Researcher: The target is a DUF5622 domain-containing protein from Sulfolobaceae.

Target sequence: MLKHGKYIYVDLGNKYLKVRVLKSRDENSPDRYVLTRFVTKYRPRNVEIVKLDNLPIEVRDKITNYFL

Starting antibody Fv, each chain numbered sequentially: VH: EVQLQQSGPELVKPGASVKMSCKASGYTSDRFWINWVKQSHGKSLEWIGRIHMEYEVIFYNQKFKGKATLTVDKSSRTAHMELRSLTSADSALYFCVRELRRFYNYDAYWGQGTTVTVSS VL: DILLTQSPAILSVSPGERVSFSCRASQSISKYLHWYQQRTNGSPRLVIKYASTLESGIPSRFSGSGSGTDFTLSINSVESEDIADYYCQQTFLTSYTFGGGTKLEIK

In silico complex, binder last:
Amino acid sequence: MLKHGKYIYVDLGNKYLKVRVLKSRDENSPDRYVLTRFVTKYRPRNVEIVKLDNLPIEVRDKITNYFL
Amino acid sequence: EVQLQQSGPELVKPGASVKMSCKASGYTSDRFWINWVKQSHGKSLEWIGRIHMEYEVIFYNQKFKGKATLTVDKSSRTAHMELRSLTSADSALYFCVRELRRFYNYDAYWGQGTTVTVSS
Amino acid sequence: DILLTQSPAILSVSPGERVSFSCRASQSISKYLHWYQQRTNGSPRLVIKYASTLESGIPSRFSGSGSGTDFTLSINSVESEDIADYYCQQTFLTSYTFGGGTKLEIK
Repeated sequence: MLKHGKYIYVDLGNKYLKVRVLKSRDENSPDRYVLTRFVTKYRPRNVEIVKLDNLPIEVRDKITNYFL
Repeated sequence: EVQLQQSGPELVKPGASVKMSCKASGYTSDRFWINWVKQSHGKSLEWIGRIHMEYEVIFYNQKFKGKATLTVDKSSRTAHMELRSLTSADSALYFCVRELRRFYNYDAYWGQGTTVTVSS
Repeated sequence: DILLTQSPAILSVSPGERVSFSCRASQSISKYLHWYQQRTNGSPRLVIKYASTLESGIPSRFSGSGSGTDFTLSINSVESEDIADYYCQQTFLTSYTFGGGTKLEIK
């Protein structure tokens, strides 16, 4: 099932994408971020929310290329 | 062949709203963005925002938040932009742009533009 | 916001000459810069993507170079059909920006 990591949400403007962060991976590696298929228009509570532009460019491209 | 057909010219009075359309055809997937770009008479280009056709994720230029509203009608493959509280500064040529973004490939196809003229 | 500064505002050259268009970004945008051509009364069209990749259907006399903050579009032998306005665009941030444009004239 799940491994060692935490869930965060990436702010996509009008929607939020649930992403799993693998804490053992390099901070700037796109492999640190495992995308889920869960997207919501509702702002999640009690969880870290990160702006897309604050992620490393390779991570931004992974997210953009996968969904957007 | 990919085509973008934009709605016709608009002549409107100050304070009114206008809603223009951009119909996309000639593609097999809705996994692309429609961008909107304002071209003023001085030929400058301003990016207004973009909306994803399938997932309806929207990014706005902060300058145009409250001015522009982007929507899509997926069943008709049409993107819309509404401009509200029009002033003479909103008189411009407005393009829709189909964007497909990949790691090593980028496509941007521009519609013919919609002219908006705001006059009393 | 990322500011793109294009220079010069106008380039005037003779047919067959080499020309270069400059686009400078206010911060590093890596390779996420695209070049567009807009002929009079026409819509912009993509010429160079990701700083240096030639778009399909664009003549090989067009080329692009640069990374980070300084980018160049070049035409190695200008033809009359190249008369147009040229714009750079960054797609590094989720909020895109365009440069102010450079007009190419042939004299």

Modeller: All structures and outcomes here are model predictions, so experiments could show something different.

Researcher: The first trial changes heavy-chain H to Y at position 52 and F to T at 59, with light-chain T to N at 94. What happens?

Modeller: Predicted affinity decreases sharply. In the parent, heavy-chain H52 hydrogen-bonds to the target's F67 backbone, heavy-chain F59 rests against target L12, and light-chain T94 hydrogen-bonds to target D53. The variant cannot be placed reliably, so the damaging substitution is unknown.

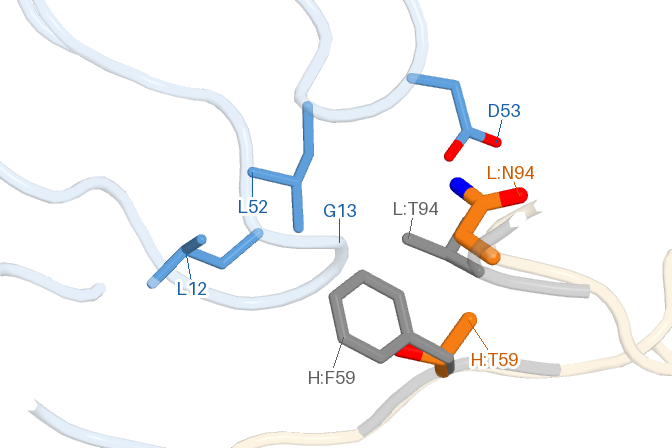
Light-chain T94N and heavy-chain F59T are overlaid on the parent's pose near target L12, G13, L52 and D53, with old side chains gray, new ones orange and target residues blue. Dashes in these pictures mark polar contacts in a single prediction; a bond that most other predictions lack is treated as absent in the text.

Researcher: What about heavy-chain I to S at position 58 and F to W at 103, with light-chain F to Q at 92?

Modeller: That scores below the parent. Heavy-chain S58 trades packing against target N14 for a hydrogen bond, and heavy-chain W103 only grazes N65, where phenylalanine covered D61, K62 and N65. Light-chain Q92 loses target R60. The lost packing may outweigh the gains, which include heavy-chain R102 reaching target L68.

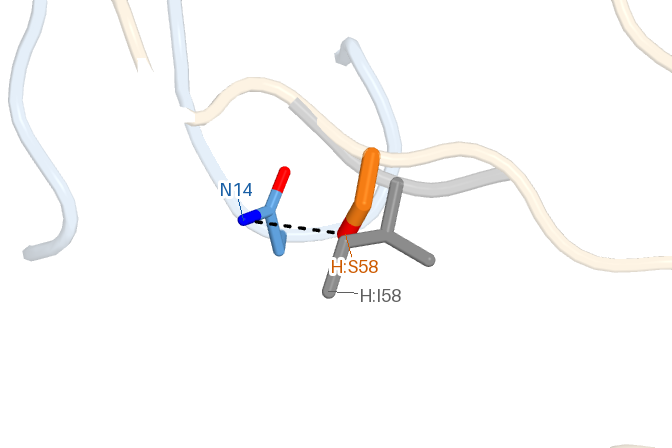
Heavy-chain I58S is shown beside target N14.

Researcher: And heavy-chain Y to D at position 55, alone?

Modeller: It is predicted to bind more weakly. Aspartate forms a salt bridge with target K15 and a backbone hydrogen bond to N14, but the ring's contact with F67 disappears. Heavy-chain E56 and I58 also lose their hold on N14. An exposed charge pair apparently cannot repay the lost aromatic packing and the disturbance along this CDR-H2 loop.

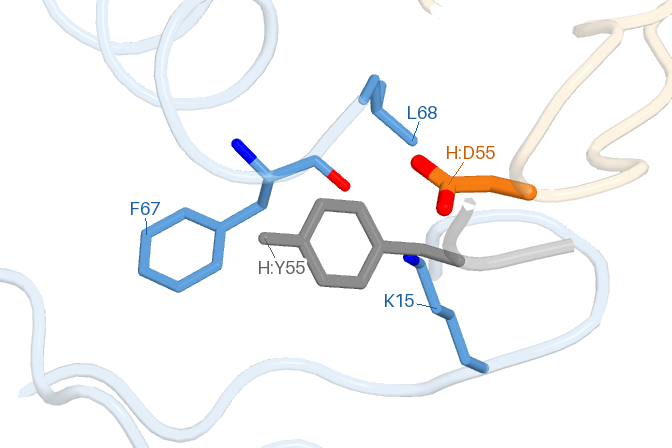
Heavy-chain Y55D appears with target K15, F67 and L68.

Researcher: Suppose we take heavy-chain H to F at position 52 and V to G at 57, plus light-chain L to Y at 93?

Modeller: The combination is computed to be strongly unfavorable, with no dependable binding geometry. Phenylalanine cannot make heavy-chain H52's side-chain hydrogen bond, and glycine removes the branched group that met target L12 and L68. Either could matter, as could enlarging light-chain L93 beside target D53.

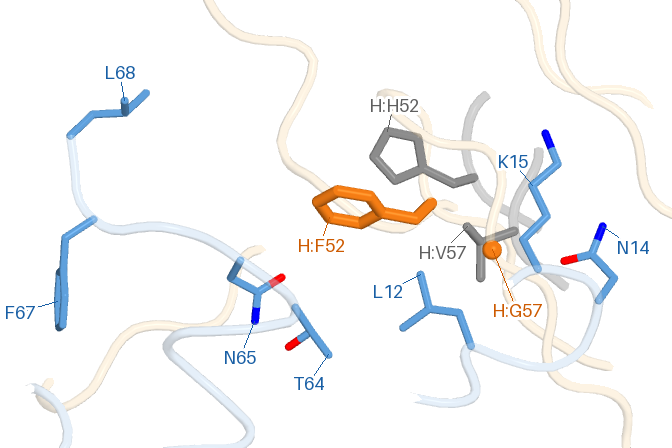
Heavy-chain V57G and H52F are drawn near target L12, F67 and L68.

Researcher: How do heavy-chain I to W at position 58 and R to M at 102 fare with light-chain Y to W at 32?

Modeller: They score far below the parent, and the complex is too uncertain to read. Heavy-chain R102 only brushes target N65 in the parent, whereas light-chain Y32 touches target I57 and hydrogen-bonds to D61. Bulky tryptophans might fit poorly there or beside target N14.

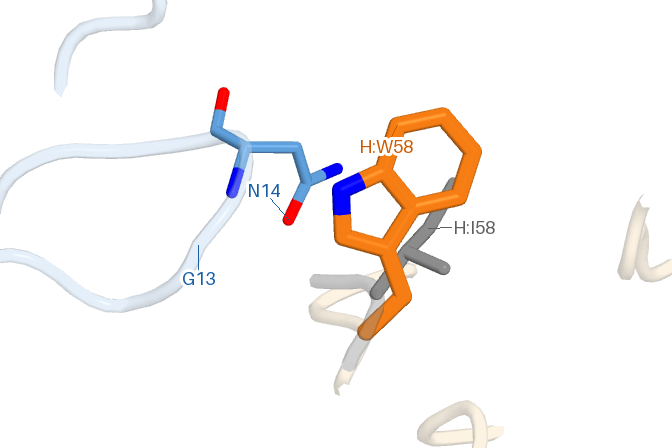
Heavy-chain I58W is shown with target G13 and N14.

Researcher: Now the heavy chain takes V to W at position 57, I to V at 58 and R to T at 101.

Modeller: Predicted affinity decreases greatly, and no trustworthy pose emerges. Tryptophan may crowd target L12 and L68, while valine offers N14 less surface. Threonine cannot keep heavy-chain R101's salt bridge with target D61, though this trial cannot tell us how much that bridge matters.

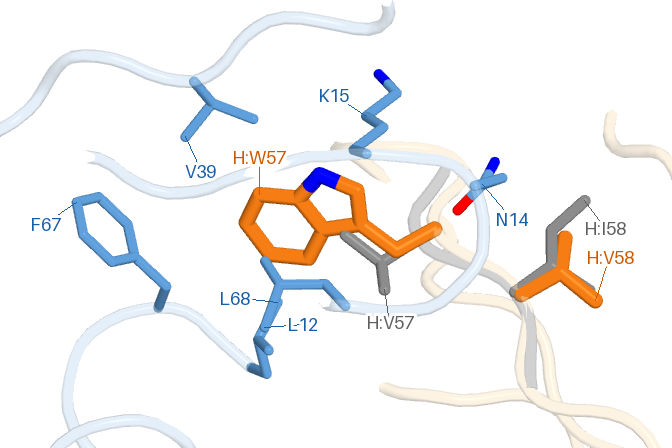
Heavy-chain V57W and I58V are overlaid on the parent's pose near target L12, N14 and L68.

Researcher: What of heavy-chain I to R at position 58, F to M at 59 and R to Y at 101?

Modeller: This variant is predicted to bind much more weakly. The substitutions alter the parent's contacts with target N14, L12 and D61, respectively, but without a credible arrangement of the partners, I cannot say what replaces them.

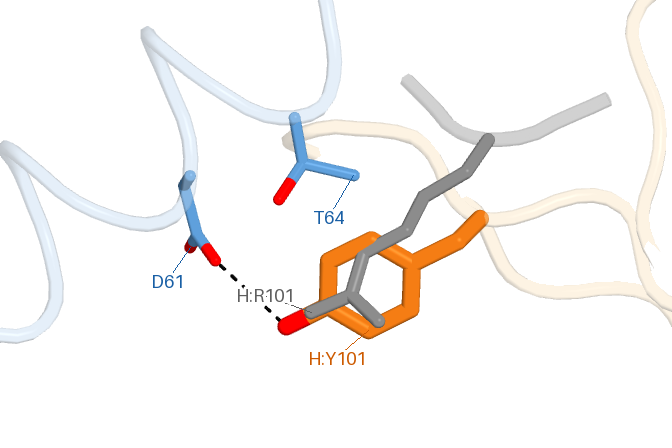
Heavy-chain R101Y is drawn with target D61 and T64.

Researcher: Take heavy-chain V to I at position 57, R to G at 101 and F to Y at 103. How does that compare?

Modeller: Predicted affinity increases, and all three substitutions carry forward. Heavy-chain I57 keeps target L12 and reaches K15 and F67 in place of L68, so its extra carbon may fill this largely nonpolar patch better. Yet heavy-chain G101 gives up the bridge to target D61, and Y103 only skims that residue. The contacts don't fully explain the gain, and no substitution can claim it alone.

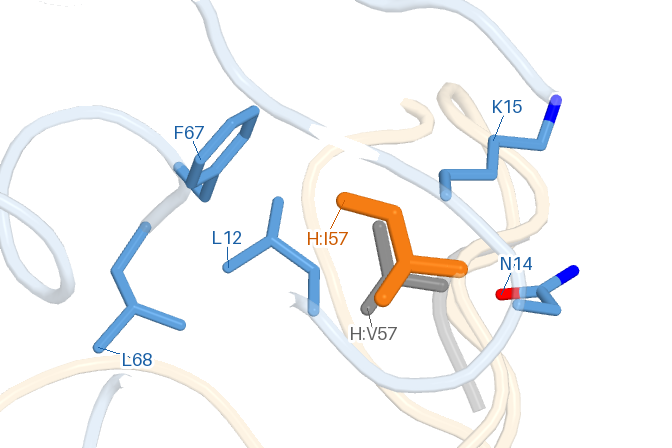
Heavy-chain V57I sits among target L12, K15, F67 and L68.

Researcher: On that parent, what do heavy-chain R to Y at position 31 and R to N at 102 do?

Modeller: Together they are computed to be unfavorable. Heavy-chain Y31 keeps contact with target L68 and removes a like charge near R37, but loses the hydrogen bond to the Y66 backbone. Heavy-chain R102, which bridges to target D61 in this parent, becomes an asparagine meeting N65 and L68 instead. The arginines' polar contacts may be worth more than their replacements.

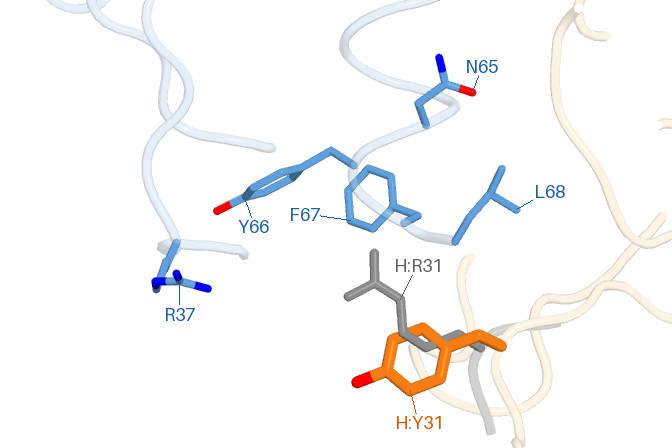
Heavy-chain R31Y is shown near target R37, Y66 and L68.

Researcher: And just heavy-chain I to A at position 58?

Modeller: It scores below the parent. The backbone hydrogen bond to target N14 survives, but a methyl group no longer lies against that residue. Since nothing else is substituted, this suggests the isoleucine side chain matters, even beside a polar partner.

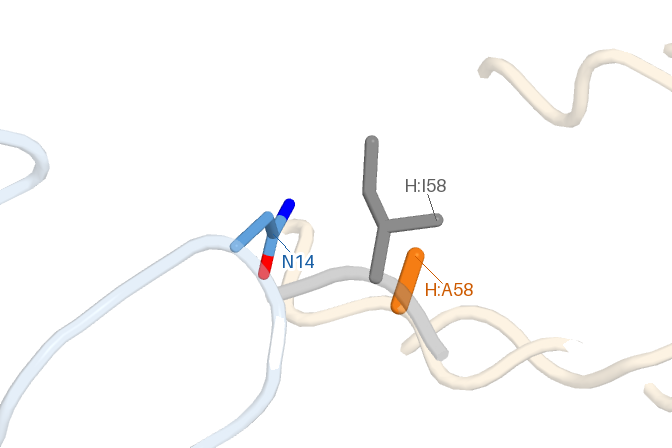
Heavy-chain I58A is drawn beside target N14.

Researcher: How about heavy-chain Y to Q at position 55 and F to Y at 59, with light-chain L to Q at 93?

Modeller: The predicted binding is far weaker, with no reliable placement. All three positions make packing contacts in the parent: heavy-chain Y55 with target F67, heavy-chain F59 with L12 and G13, and light-chain L93 with D53. Added polarity may suit these spots poorly.

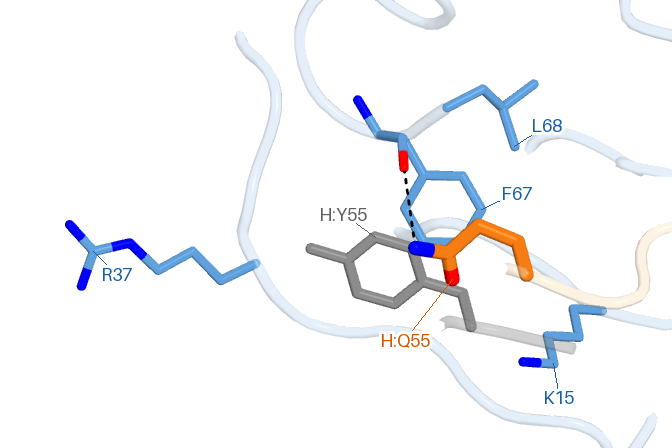
Heavy-chain Y55Q appears near target K15, R37, F67 and L68.

Researcher: What follows from heavy-chain R to K at position 31, Y to D at 55 and R to P at 102?

Modeller: Predicted affinity decreases steeply. Heavy-chain K31 keeps the charge but loses the bond to the target's Y66 backbone, D55 again swaps F67 packing for a K15 salt bridge, and P102 abandons the bridge to D61. The aspartate was unfavorable alone, and the other losses probably compound it.

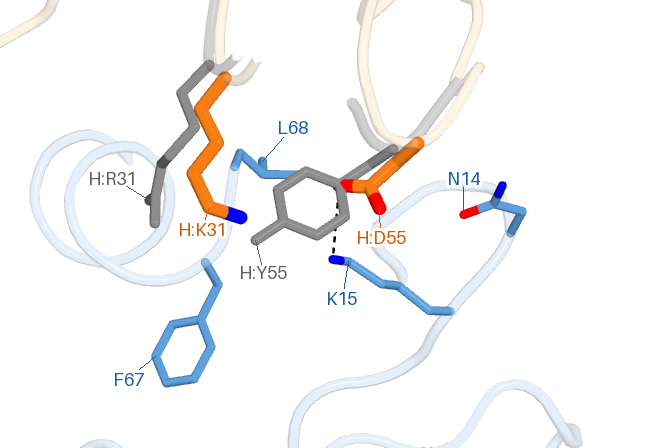
Heavy-chain Y55D and R31K are shown near target N14, K15, F67 and L68, with the parent overlaid on the new pose.

Researcher: Consider heavy-chain R to I at position 102 with light-chain L to F at 93.

Modeller: That pair is computed to be unfavorable. Light-chain F93 meets target D53 as leucine did, while heavy-chain I102 makes no lasting contact. Losing the salt bridge to target D61 is the likelier cause, although it is not isolated.

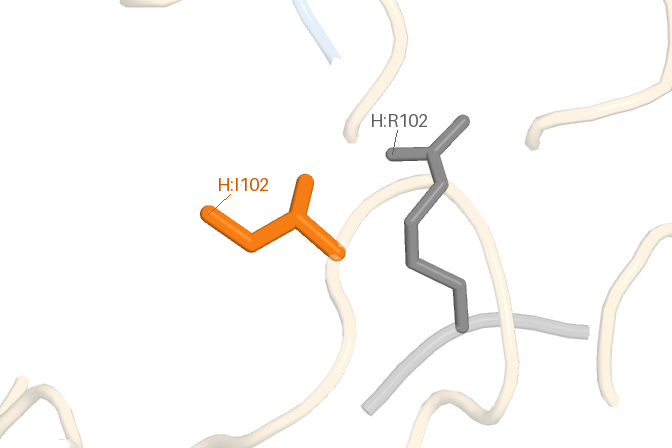
Heavy-chain R102I is shown with the parent overlaid on the new pose and no target residue close enough to draw.

Researcher: What about heavy-chain E to S at position 99 and Y to S at 103?

Modeller: This is predicted to bind more tightly and becomes the parent. Where tyrosine only skimmed target D61, heavy-chain S103 nestles against it and hydrogen-bonds to N65 through both backbone and side chain. A small polar residue may let CDR-H3 approach this polar helix face. Heavy-chain position 99 has no persistent contact either way, but could contribute indirectly.

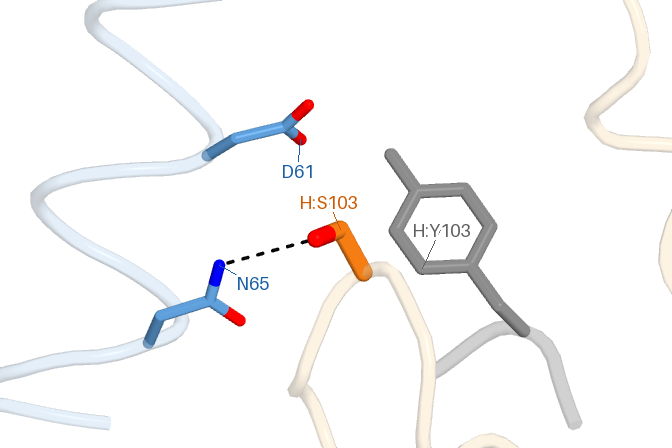
Heavy-chain Y103S is shown with target D61 and N65, with the parent overlaid on the new pose.

Researcher: And heavy-chain F to Y at position 32?

Modeller: Predicted affinity is essentially unchanged, so the parent stays. Neither ring engages the target consistently, which presumably leaves the added hydroxyl little to do.

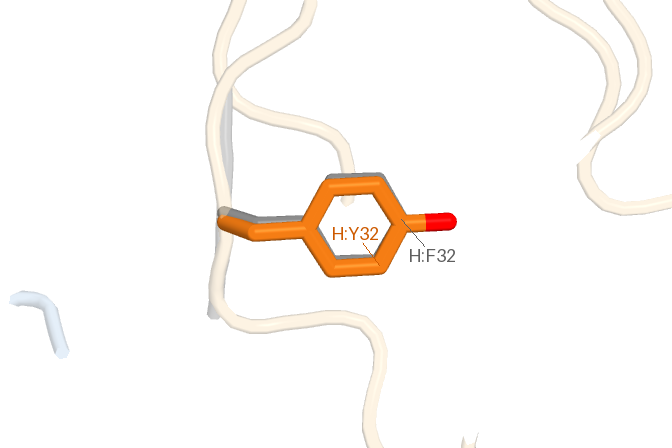
Heavy-chain F32Y is shown with no target residue close enough to draw.

Researcher: What if the heavy chain takes I to V at position 57, G to R at 101 and N to D at 105?

Modeller: It scores below the parent. Heavy-chain R101 regains its bridge to target D61, but V57 trades L68 for K15, and D105 stays out of contact. Heavy-chain S103 loses packing with target D61, as do heavy-chain F59 with G13 and light-chain F92 with R60. Heavy-chain R31 also nears the like-charged target R37. The restored bridge seems insufficient to offset these shifts.

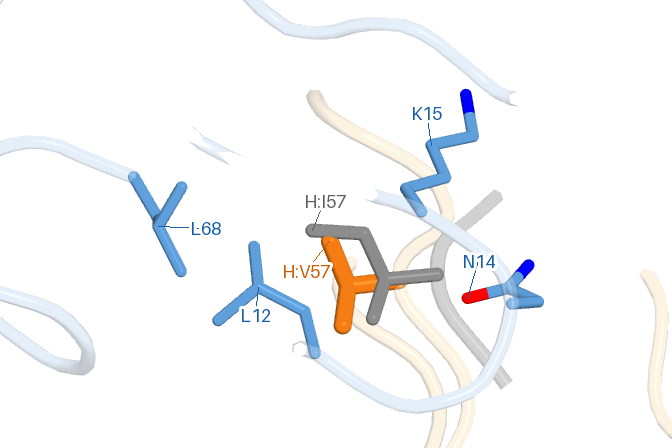
Heavy-chain I57V is drawn with target L12, K15 and L68.

Researcher: How does heavy-chain W to F at position 33 fare?

Modeller: The substitution is computed to be favorable and is kept. Tryptophan only brushes target L68 in the parent, whereas phenylalanine sits against it, and light-chain Y32 gains packing with target D61. The smaller ring may let the surfaces settle closer.

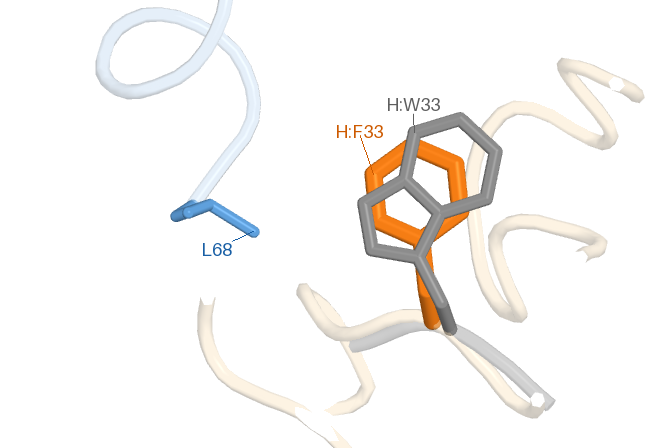
Heavy-chain W33F is shown beside target L68.

Researcher: Which design is best overall, and what does this target want?

Modeller: That last variant, carrying heavy-chain F33, I57, S99, G101 and S103, scores far above the start, with a confidently predicted interface.

Final sequence: VH: EVQLQQSGPELVKPGASVKMSCKASGYTSDRFFINWVKQSHGKSLEWIGRIHMEYEIIFYNQKFKGKATLTVDKSSRTAHMELRSLTSADSALYFCVRSLGRSYNYDAYWGQGTTVTVSS VL: DILLTQSPAILSVSPGERVSFSCRASQSISKYLHWYQQRTNGSPRLVIKYASTLESGIPSRFSGSGSGTDFTLSINSVESEDIADYYCQQTFLTSYTFGGGTKLEIK

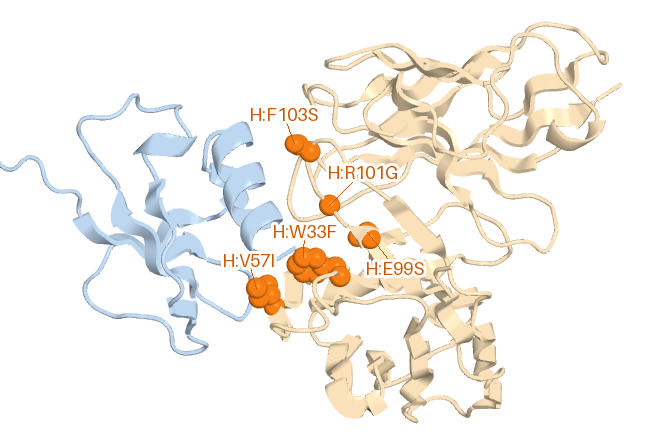
The whole final complex shows the target in pale blue, the binder in pale orange and side chains differing from the start as orange spheres.

Modeller: The predictions favor well-fitted aromatic and branched side chains around target L12, F67 and L68, supplied by heavy-chain F33, Y55, I57 and F59. Heavy-chain I58 covers target N14, while the CDR-H2 backbone hydrogen-bonds to N14 and K15. Heavy-chain R31 and H52 provide hydrogen bonds to the backbone of the target's tail.

On the light chain, aromatic Y32 and F92 cover target I57, R60 and D61, while L93 and the hydrogen-bonding T94 hold D53, though none is tested alone. In heavy-chain CDR-H3, the predictions favor small residues at 101 and 103 around R102. That arginine finally lies against target N65 and L68, and S103's contacts do not persist, so this loop's role is less certain.

The predictions argue against trading heavy-chain Y55's ring for a negative charge, trimming I58, or replacing several interface side chains in ways that sacrifice packing. A new salt bridge alone is no assurance of tighter predicted binding.